# Reading an antibody interface, side chain by side chain

Our starting design is an antibody Fv, a heavy chain (HC) paired with a light chain (LC), set against an XRE-family DNA-binding transcriptional regulator from Paenibacillaceae, or possibly one domain of it. Every structure here, and every gain, loss or tie, comes from computation rather than measurement.

Target: MLIWMLRSLMADRGIWSGAELARLLEERAGYRLSAPSISALLTQQPRQMKADTLDALCTALDCTPGELWRHTPRGQAEGA

Starting design: VH: QVQLQQSDAELVKPGASVKISCKASGYRYTFIIMHWVKQKPEQGLEWIGYINIGNGDPKYNEKFKGKATLTADKSSSTAYMQLNSLTSEDSAVYFCKMGSSPYWGQGTTLTVSS VL: DIVMTQSQKFMSTSLGNRVSVTCKASQNIGNGVAWFQQKPGQSPKTLIYSAFVLYSGVPDRFTGSGSGTDFTLTINNVQSEDLAEYFCQQFLKPPLTFGGGTKLEIK

The predicted pose of the binder on its target:
Amino acid sequence: MLIWMLRSLMADRGIWSGAELARLLEERAGYRLSAPSISALLTQQPRQMKADTLDALCTALDCTPGELWRHTPRGQAEGA
Amino acid sequence: QVQLQQSDAELVKPGASVKISCKASGYRYTFIIMHWVKQKPEQGLEWIGYINIGNGDPKYNEKFKGKATLTADKSSSTAYMQLNSLTSEDSAVYFCKMGSSPYWGQGTTLTVSS
Amino acid sequence: DIVMTQSQKFMSTSLGNRVSVTCKASQNIGNGVAWFQQKPGQSPKTLIYSAFVLYSGVPDRFTGSGSGTDFTLTINNVQSEDLAEYFCQQFLKPPLTFGGGTKLEIK
């Protein structure tokens, strides 16, 4: 099971808004996302994403892909 | 592993000021946000604000503006909270806490007594 | 400001039982909630963040659930060391706010 950790990583870094995230993506990764795309990332778990978007988010937030998408093995979450 | 060590308990008189410290060690992140939290038994937990240790920028709960002043020393990885014009309402345990992660300081008990 | 409400201040249970602590946010906060345990004279200890995610070293008899405005911390097979006060906190936006706490006792 994959858990989307974006808001937790943002909060841990003092980042509280989509506008702040958009600025970090541009400043640190040279990457632009539309306001609707930012809003979708903040409000729901993506079903898919481009590798470039994942790379840009990890660069902007100084994190690994595994920190952004936390994997929990099935046996830990529900038993058998 | 992250450790947060707070300064010792304080017993002070009304009208005084006090400065509580929180030294961080064992962290690996370039972003260090240190939160301060007040706890009184009948009032529960209150968020005071945070400080970015890296750049010294604070953010305050409006309720604590003028009461608390948050500062940091990047070279020693230490956050400070100064509490001014102390009254009995300031008697509490004060915790530092790193970001949204699980790391809490041990607490500093402040007693304001005449 | 986002108000976090824990409607029960006290709960009693017996060893081995299941108990649920509830928390309600005054507005939709998605999964932006954390749960803390505090024993007397100790610092809070984080159990759960992002509504469901157990912090490393937390027993798996603790589970989190809910989203939006209604959140639950469930303790299965209550042990004697679970006697504590439990707080929720929202971390969606400043000012960060806590629930009033729920004290758990064993009869």

Residues are numbered sequentially along each chain, not by an antibody scheme. Binder residues carry HC or LC, and unprefixed residues belong to the target.

Let's see how the Fv sits. HC F31 lies against the helical residues R13 and R28, HC I33 covers R13 and G14, and HC T30 hydrogen-bonds to D62, while HC S100 makes a backbone hydrogen bond with D12. The loop tryptophan W16 is surrounded by HC Y50, LC P94 and LC L96, and also hydrogen-bonds to that tyrosine. LC F91 rests on S8. Farther along, LC Y49 and LC V53 cover the patch formed by I3, M5 and R70.

This is our first working design, and each mutant is compared with the working design of the moment.

## 1. LC S50->H

With LC S50->H, predicted affinity rises. The serine in CDR-L2 only grazes M5 and S8, whereas histidine packs against M5 and hydrogen-bonds to S8. A ring with polar nitrogens seems well suited to a spot where a greasy side chain neighbors a hydroxyl. Although LC V53 loses touch with I3, this mutant becomes the working design.

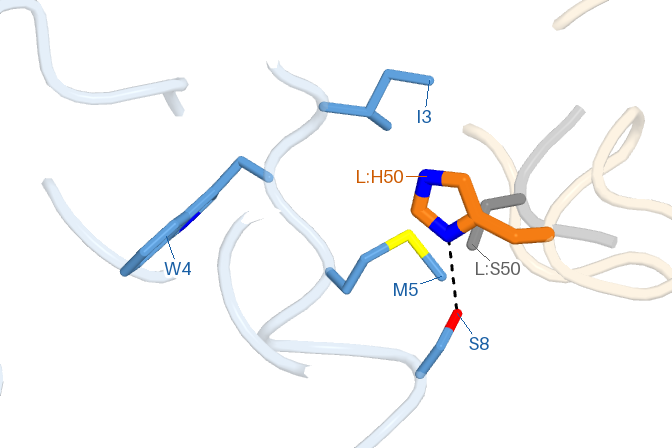
LC S50->H beside target I3, W4, M5 and S8, with the old side chain gray, the new one orange and target residues blue. The close-ups each come from a single predicted structure, whose polar contacts are dashed; the discussion ignores those that don't recur across predictions.

## 2. HC G99->H / LC F52->D / LC V53->E / LC L92->F

The combination HC G99->H / LC F52->D / LC V53->E / LC L92->F scores far below the working design. No reliable pose emerges, so we have no new contacts to read. Beforehand, LC F52 lies on I3 and LC V53 on M5 and R70. Putting carboxylates on this largely hydrophobic patch could be costly, but so could the added bulk in CDR-H3 or CDR-L3.

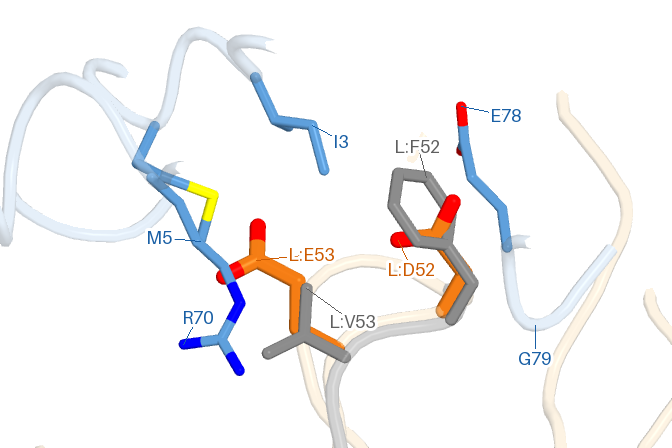
LC V53->E and LC F52->D near target I3, M5 and R70, with the mutant laid onto the earlier design's pose.

## 3. HC F31->Y / LC F52->E

HC F31->Y / LC F52->E is predicted to be strongly deleterious. In the working design, HC F31 of CDR-H1 nestles among R13, L24, R28 and L61. The tyrosine keeps only R13, the glutamate gives up I3, and the whole pose shifts. Both mutations add polarity where a phenyl ring meets nonpolar atoms, so either may be responsible.

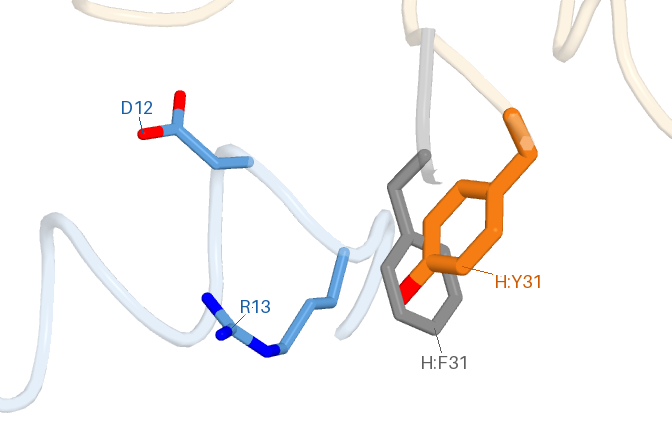
HC F31->Y near target D12 and R13, with the old binder laid onto the new pose.

## 4. HC I33->V / LC L96->I

For HC I33->V / LC L96->I, predicted affinity holds steady. The shorter valine stays on R13, leaves G14 and gains a backbone-to-backbone hydrogen bond with D12. In CDR-L3, isoleucine meets W16 as leucine does. These modest aliphatic swaps appear tolerated together, but we do not adopt them.

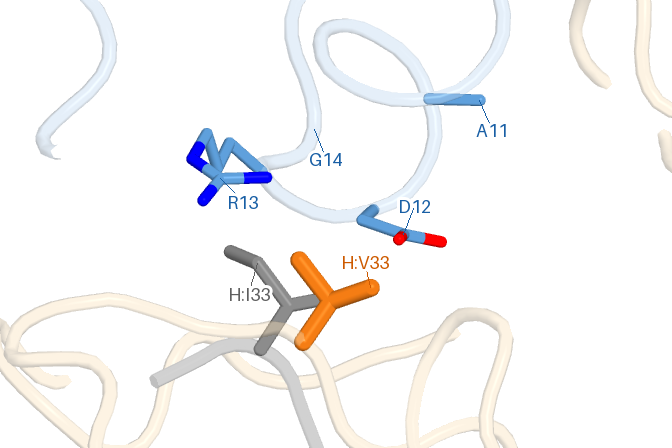
HC I33->V alongside target A11, D12, R13 and G14.

## 5. HC Y50->Q

Predicted affinity falls with HC Y50->Q. This CDR-H2 tyrosine packs against W16 and hydrogen-bonds to both W16 and the G14 backbone. Glutamine hardly reaches either, and a new salt bridge from HC K59 to E20 does not make up the difference. Polar groups alone, it seems, cannot replace a side chain that also covers the tryptophan.

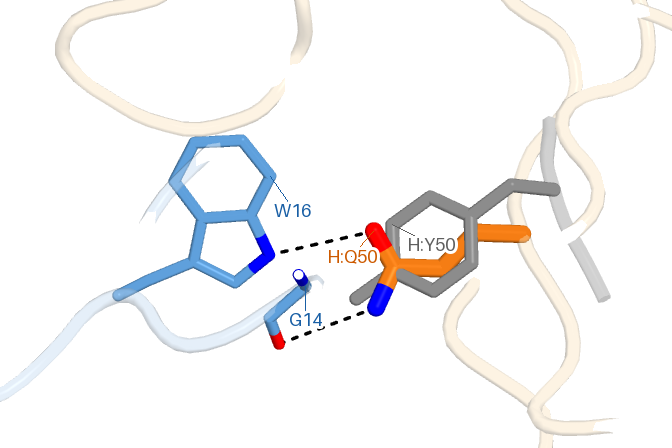
HC Y50->Q next to target G14 and W16.

## 6. LC G32->L / LC V53->I

LC G32->L / LC V53->I scores above the working design. In CDR-L1, glycine offers no lasting contact, while leucine reaches R7 and S8 on the helix. Isoleucine keeps the valine's partners, M5 and R70, with a little more hydrocarbon. The leucine is the more visible change, though we cannot separate their contributions. We carry both forward.

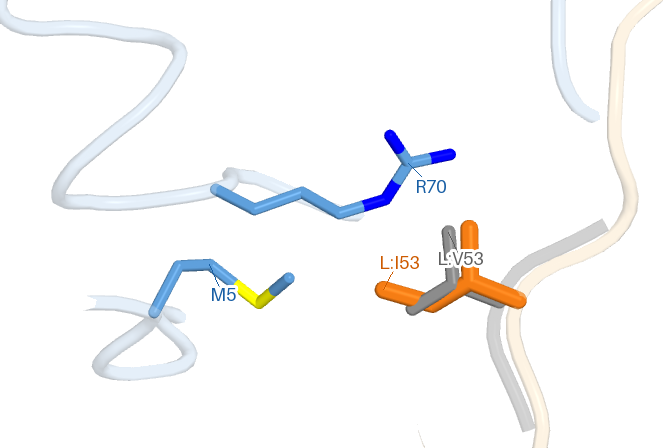
LC V53->I against target M5 and R70.

## 7. HC Y50->G / LC F91->L / LC L92->Q / LC P94->Y

Under HC Y50->G / LC F91->L / LC L92->Q / LC P94->Y, predicted affinity falls steeply. Glycine abandons G14 and W16, and LC L91 loses the phenylalanine's packing on S8 and A11. LC Q92 does hydrogen-bond to R7, and LC Y94 still meets W16. Removing the two central rings probably outweighs these contacts, though the blame cannot be pinned on one.

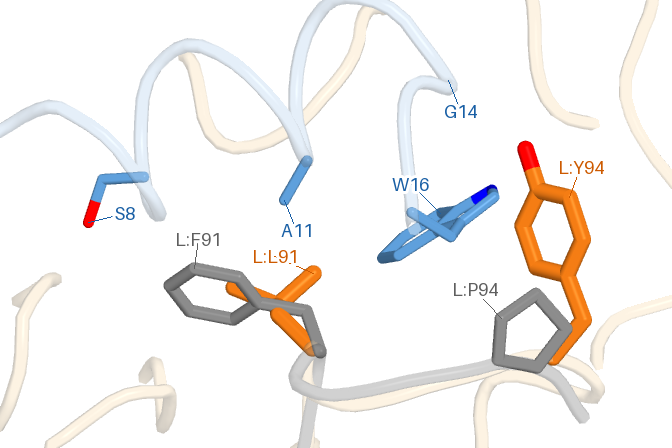
LC F91->L and LC P94->Y around target S8, A11, G14 and W16.

## 8. HC Y50->M / LC L92->D

HC Y50->M / LC L92->D is predicted to be neutral. Methionine preserves the packing on G14 and W16 but gives up the tyrosine's hydrogen bonds. The aspartate forms a salt bridge and a backbone hydrogen bond with R7, which leucine only brushes, and HC K59 engages G14, W16 and E20. Gains may be offsetting losses here. The working design stays as it is.

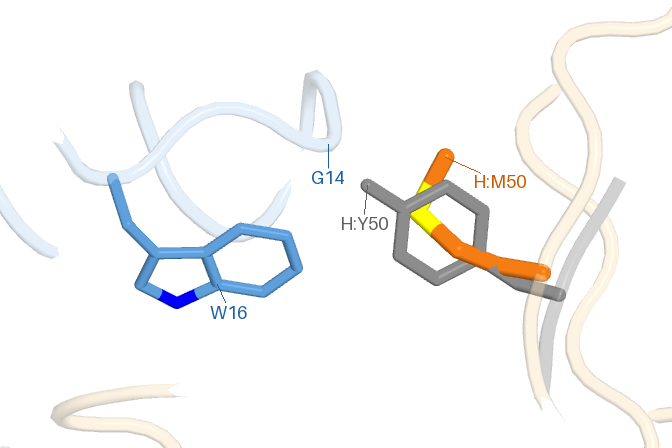
HC Y50->M beside target G14 and W16.

## 9. HC T30->I / LC I53->T

The pair HC T30->I / LC I53->T scores far below the working design. Notice that it exchanges polar and nonpolar character. HC I30 touches D62 but lacks the hydroxyl to hydrogen-bond with it, while LC T53 retains R70 and loses M5. Each side chain looks less suited to its surroundings, and packing on S8 and A11 also thins.

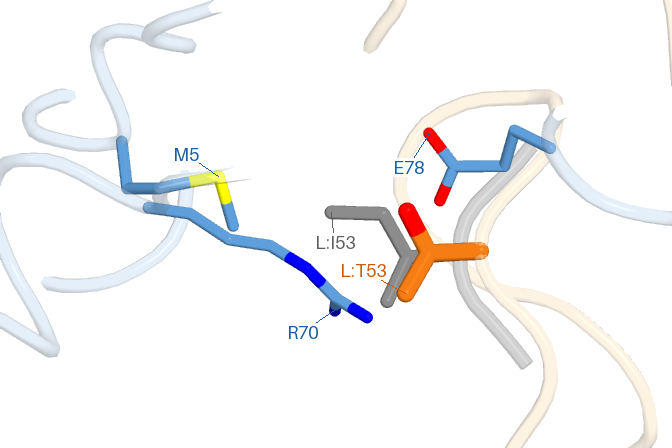
LC I53->T near target M5, R70 and E78.

## 10. HC Y50->F / LC L96->I

HC Y50->F / LC L96->I lowers predicted affinity. Phenylalanine still covers G14 and W16 but cannot hydrogen-bond to them, and this time LC I96 slips to the margin of W16. Since that isoleucine is tolerated in mutant 4, suspicion leans toward the missing hydroxyl, although the two mutations may interact.

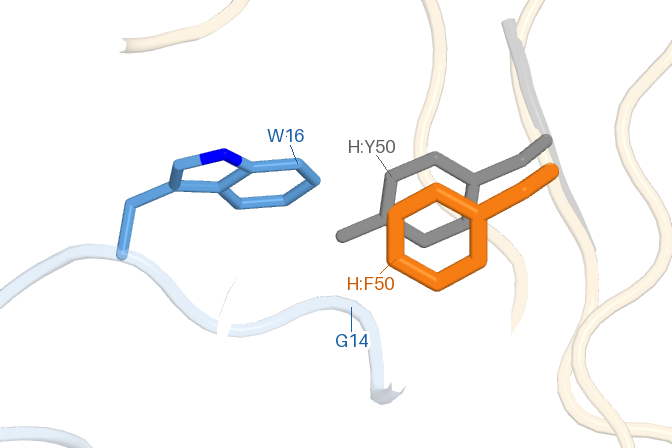
HC Y50->F facing target G14 and W16.

## 11. LC I53->K

On its own, LC I53->K is predicted to be severely deleterious. Lysine leaves M5 and R70 and lies against I3 instead, while LC L32 comes off S8. A positive charge is plausibly unwelcome beside an arginine and a poor cover for methionine. This single mutation gives us direct evidence that the position is sensitive.

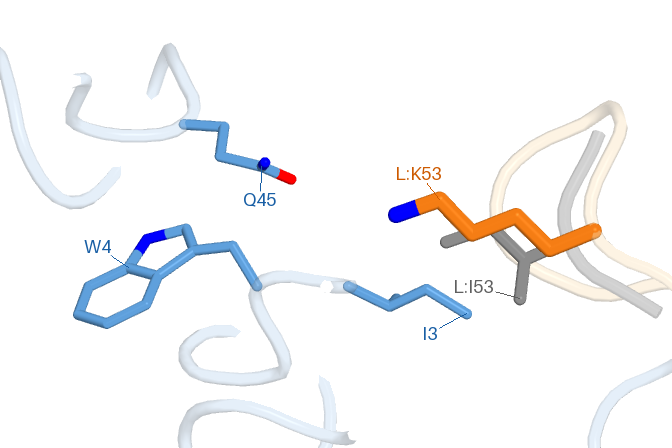
LC I53->K near target I3, W4 and Q45, with the old binder laid onto the new pose.

## 12. HC I32->P / HC S100->A / LC F91->Y / LC K93->Q

HC I32->P / HC S100->A / LC F91->Y / LC K93->Q is predicted to be beneficial. LC Y91 keeps the ring on S8 and A11 and adds a hydrogen bond to S8. HC position 32 stays clear of the target, LC position 93 still only skims W16, and HC A100 loses the backbone hydrogen bond with D12. Elsewhere, HC R28 forms a salt bridge with D62.

The new hydroxyl is an attractive explanation, but the proline might also shape CDR-H1, and nothing isolates either. All four mutations enter the working design.

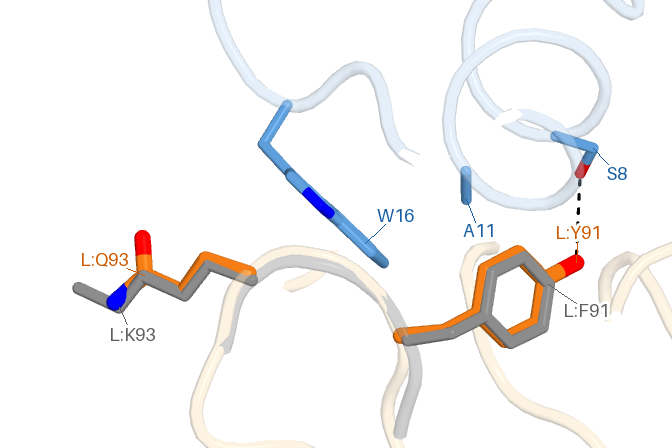
LC F91->Y and LC K93->Q near target S8, A11 and W16.

## 13. HC R28->S / LC H50->S

After HC R28->S / LC H50->S, predicted affinity falls. The heavy chain loses its salt bridge with D62, and the light chain loses the histidine's packing on M5 and hydrogen bond to S8. Undoing mutation LC S50->H, which helps by itself in mutant 1, could explain the drop. The arginine's share is unclear.

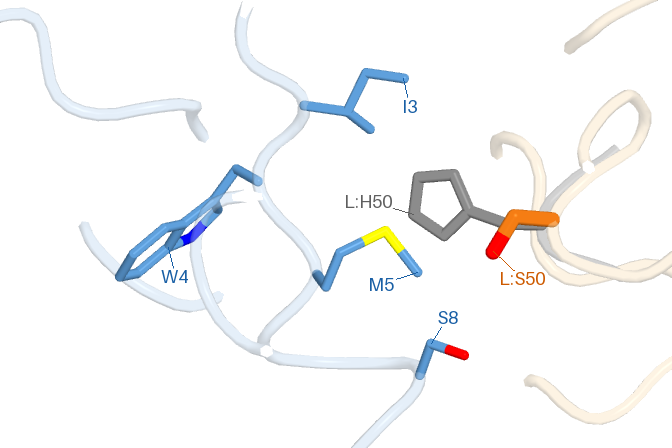
LC H50->S beside target I3, W4, M5 and S8.

## 14. HC I33->L / LC G30->L

HC I33->L / LC G30->L scores level with the working design. HC L33 holds R13 but not G14, and LC L30, replacing a glycine with no stable contact, merely grazes R7 and L42. Bulk at the rim seems to add little without real packing. We keep neither mutation.

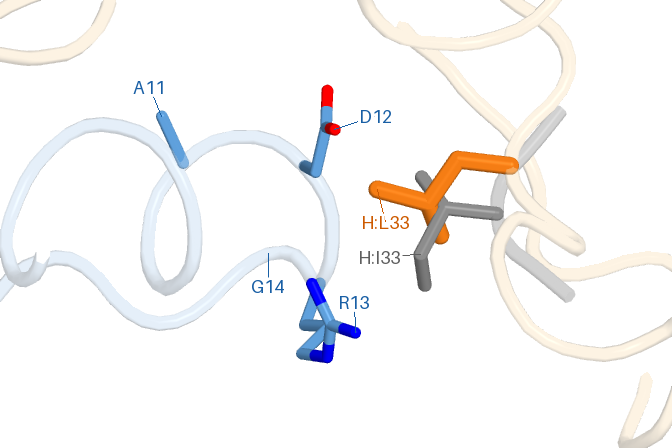
HC I33->L near target A11, D12, R13 and G14.

## 15. HC F31->G / HC A100->I / LC L32->Y / LC L96->N

The set HC F31->G / HC A100->I / LC L32->Y / LC L96->N scores below the working design. Glycine vacates the site among R13, L24 and L61. LC Y32 keeps R7 but loses S8, LC N96 largely lets go of W16, and LC H50 drops its hydrogen bond. New backbone hydrogen bonds appear, including one between HC I100 and D12, yet they apparently cannot repay these scattered losses.

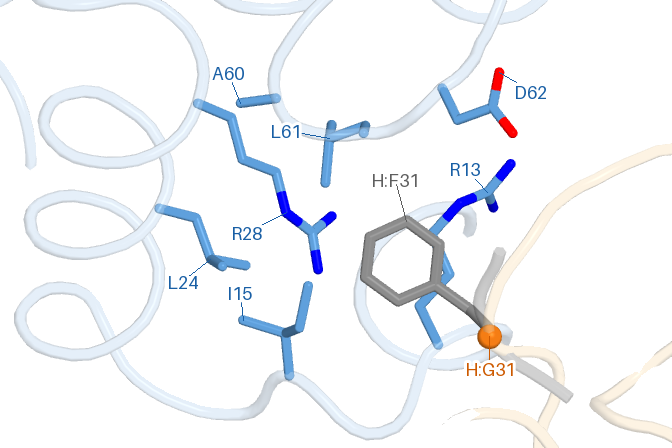
HC F31->G among target R13, L24, R28, L61 and D62.

## 16. LC Y49->W / LC P94->M

Predicted affinity is essentially unchanged by LC Y49->W / LC P94->M. The framework tryptophan keeps M5 and extends to S8, and methionine takes over the proline's contact with W16. Both positions seem to accept another hydrophobic side chain, with no net benefit, so the originals stay.

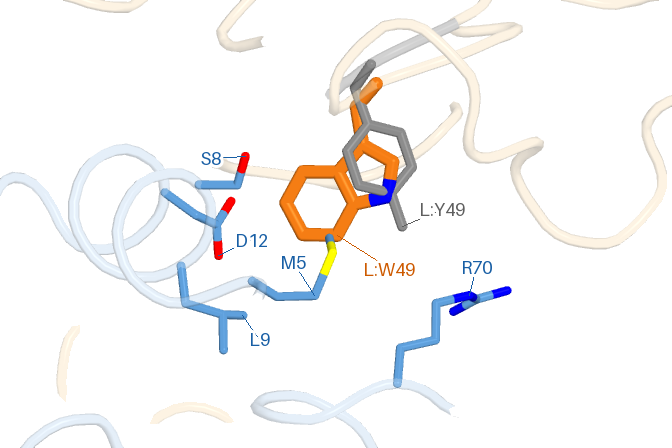
LC Y49->W near target M5, S8, D12 and R70.

## 17. HC Y29->F

HC Y29->F is predicted to be neutral and is not retained. Neither ring makes a persistent target contact, so the hydroxyl presumably matters little to this interface. The salt bridge from HC R28 to D62 disappears without evident cost, as it also does in mutants 14 and 16.

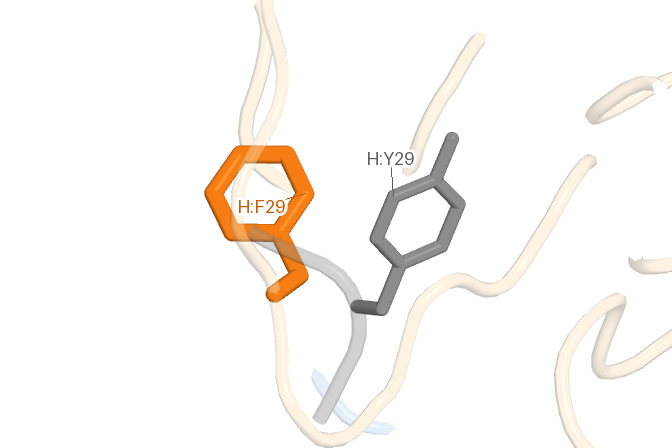
HC Y29->F, with no target residue close enough to be drawn.

## 18. HC I33->L

Taken alone, HC I33->L scores about the same as the working design. As in mutant 14, leucine keeps R13 and releases G14. HC F31 loses L61, HC Y50 loses its hydrogen bond to G14, and the HC R28 salt bridge lapses. The contacts do not explain why these losses cost so little. We keep the isoleucine.

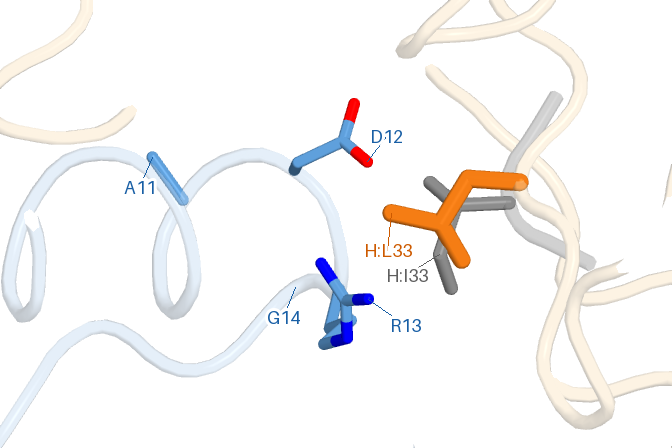
HC I33->L beside target A11, D12, R13 and G14.

## What this target wants from a binder

The best design is mutant 12, which scores far above the start and has a confidently predicted interface. It carries HC I32->P / HC S100->A / LC G32->L / LC S50->H / LC V53->I / LC F91->Y / LC K93->Q.

Final design: VH: QVQLQQSDAELVKPGASVKISCKASGYRYTFPIMHWVKQKPEQGLEWIGYINIGNGDPKYNEKFKGKATLTADKSSSTAYMQLNSLTSEDSAVYFCKMGASPYWGQGTTLTVSS VL: DIVMTQSQKFMSTSLGNRVSVTCKASQNIGNLVAWFQQKPGQSPKTLIYHAFILYSGVPDRFTGSGSGTDFTLTINNVQSEDLAEYFCQQYLQPPLTFGGGTKLEIK

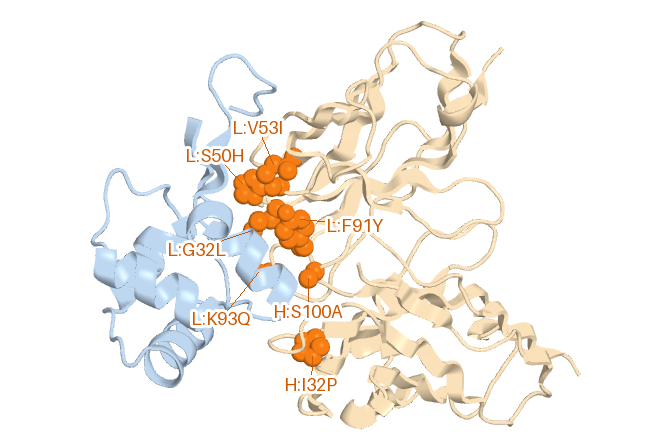
The whole final complex, with the target pale blue, the binder pale orange and side chains that differ from the start as orange spheres.

Around M5, S8 and A11, the predictions favor side chains that pack and hydrogen-bond at once: histidine at LC 50, which has the clearest support, and tyrosine at LC 91. Next to them, they favor leucine at LC 32 for R7 and S8, isoleucine at LC 53 for M5 and R70, and phenylalanine at LC 52 for I3.

For W16, they favor tyrosine at HC 50, supplying both a ring and a hydroxyl, with nonpolar support from LC 94 and LC 96. Methionine at HC 50 breaks even only in a mutant that gains polar contacts elsewhere. Phenylalanine at HC 31 appears to suit R13, L24 and L61, and threonine at HC 30 suits D62, though changes at both come only in combinations. HC 33 accepts several aliphatic side chains, and the HC R28 salt bridge looks dispensable.

What the predictions disfavor is charge at LC 52 or LC 53, most clearly lysine at LC 53, and stripping the rings from HC 31, HC 50 or LC 91. They favor keeping the nonpolar surfaces covered and placing polar groups where a hydrogen-bond partner is within reach.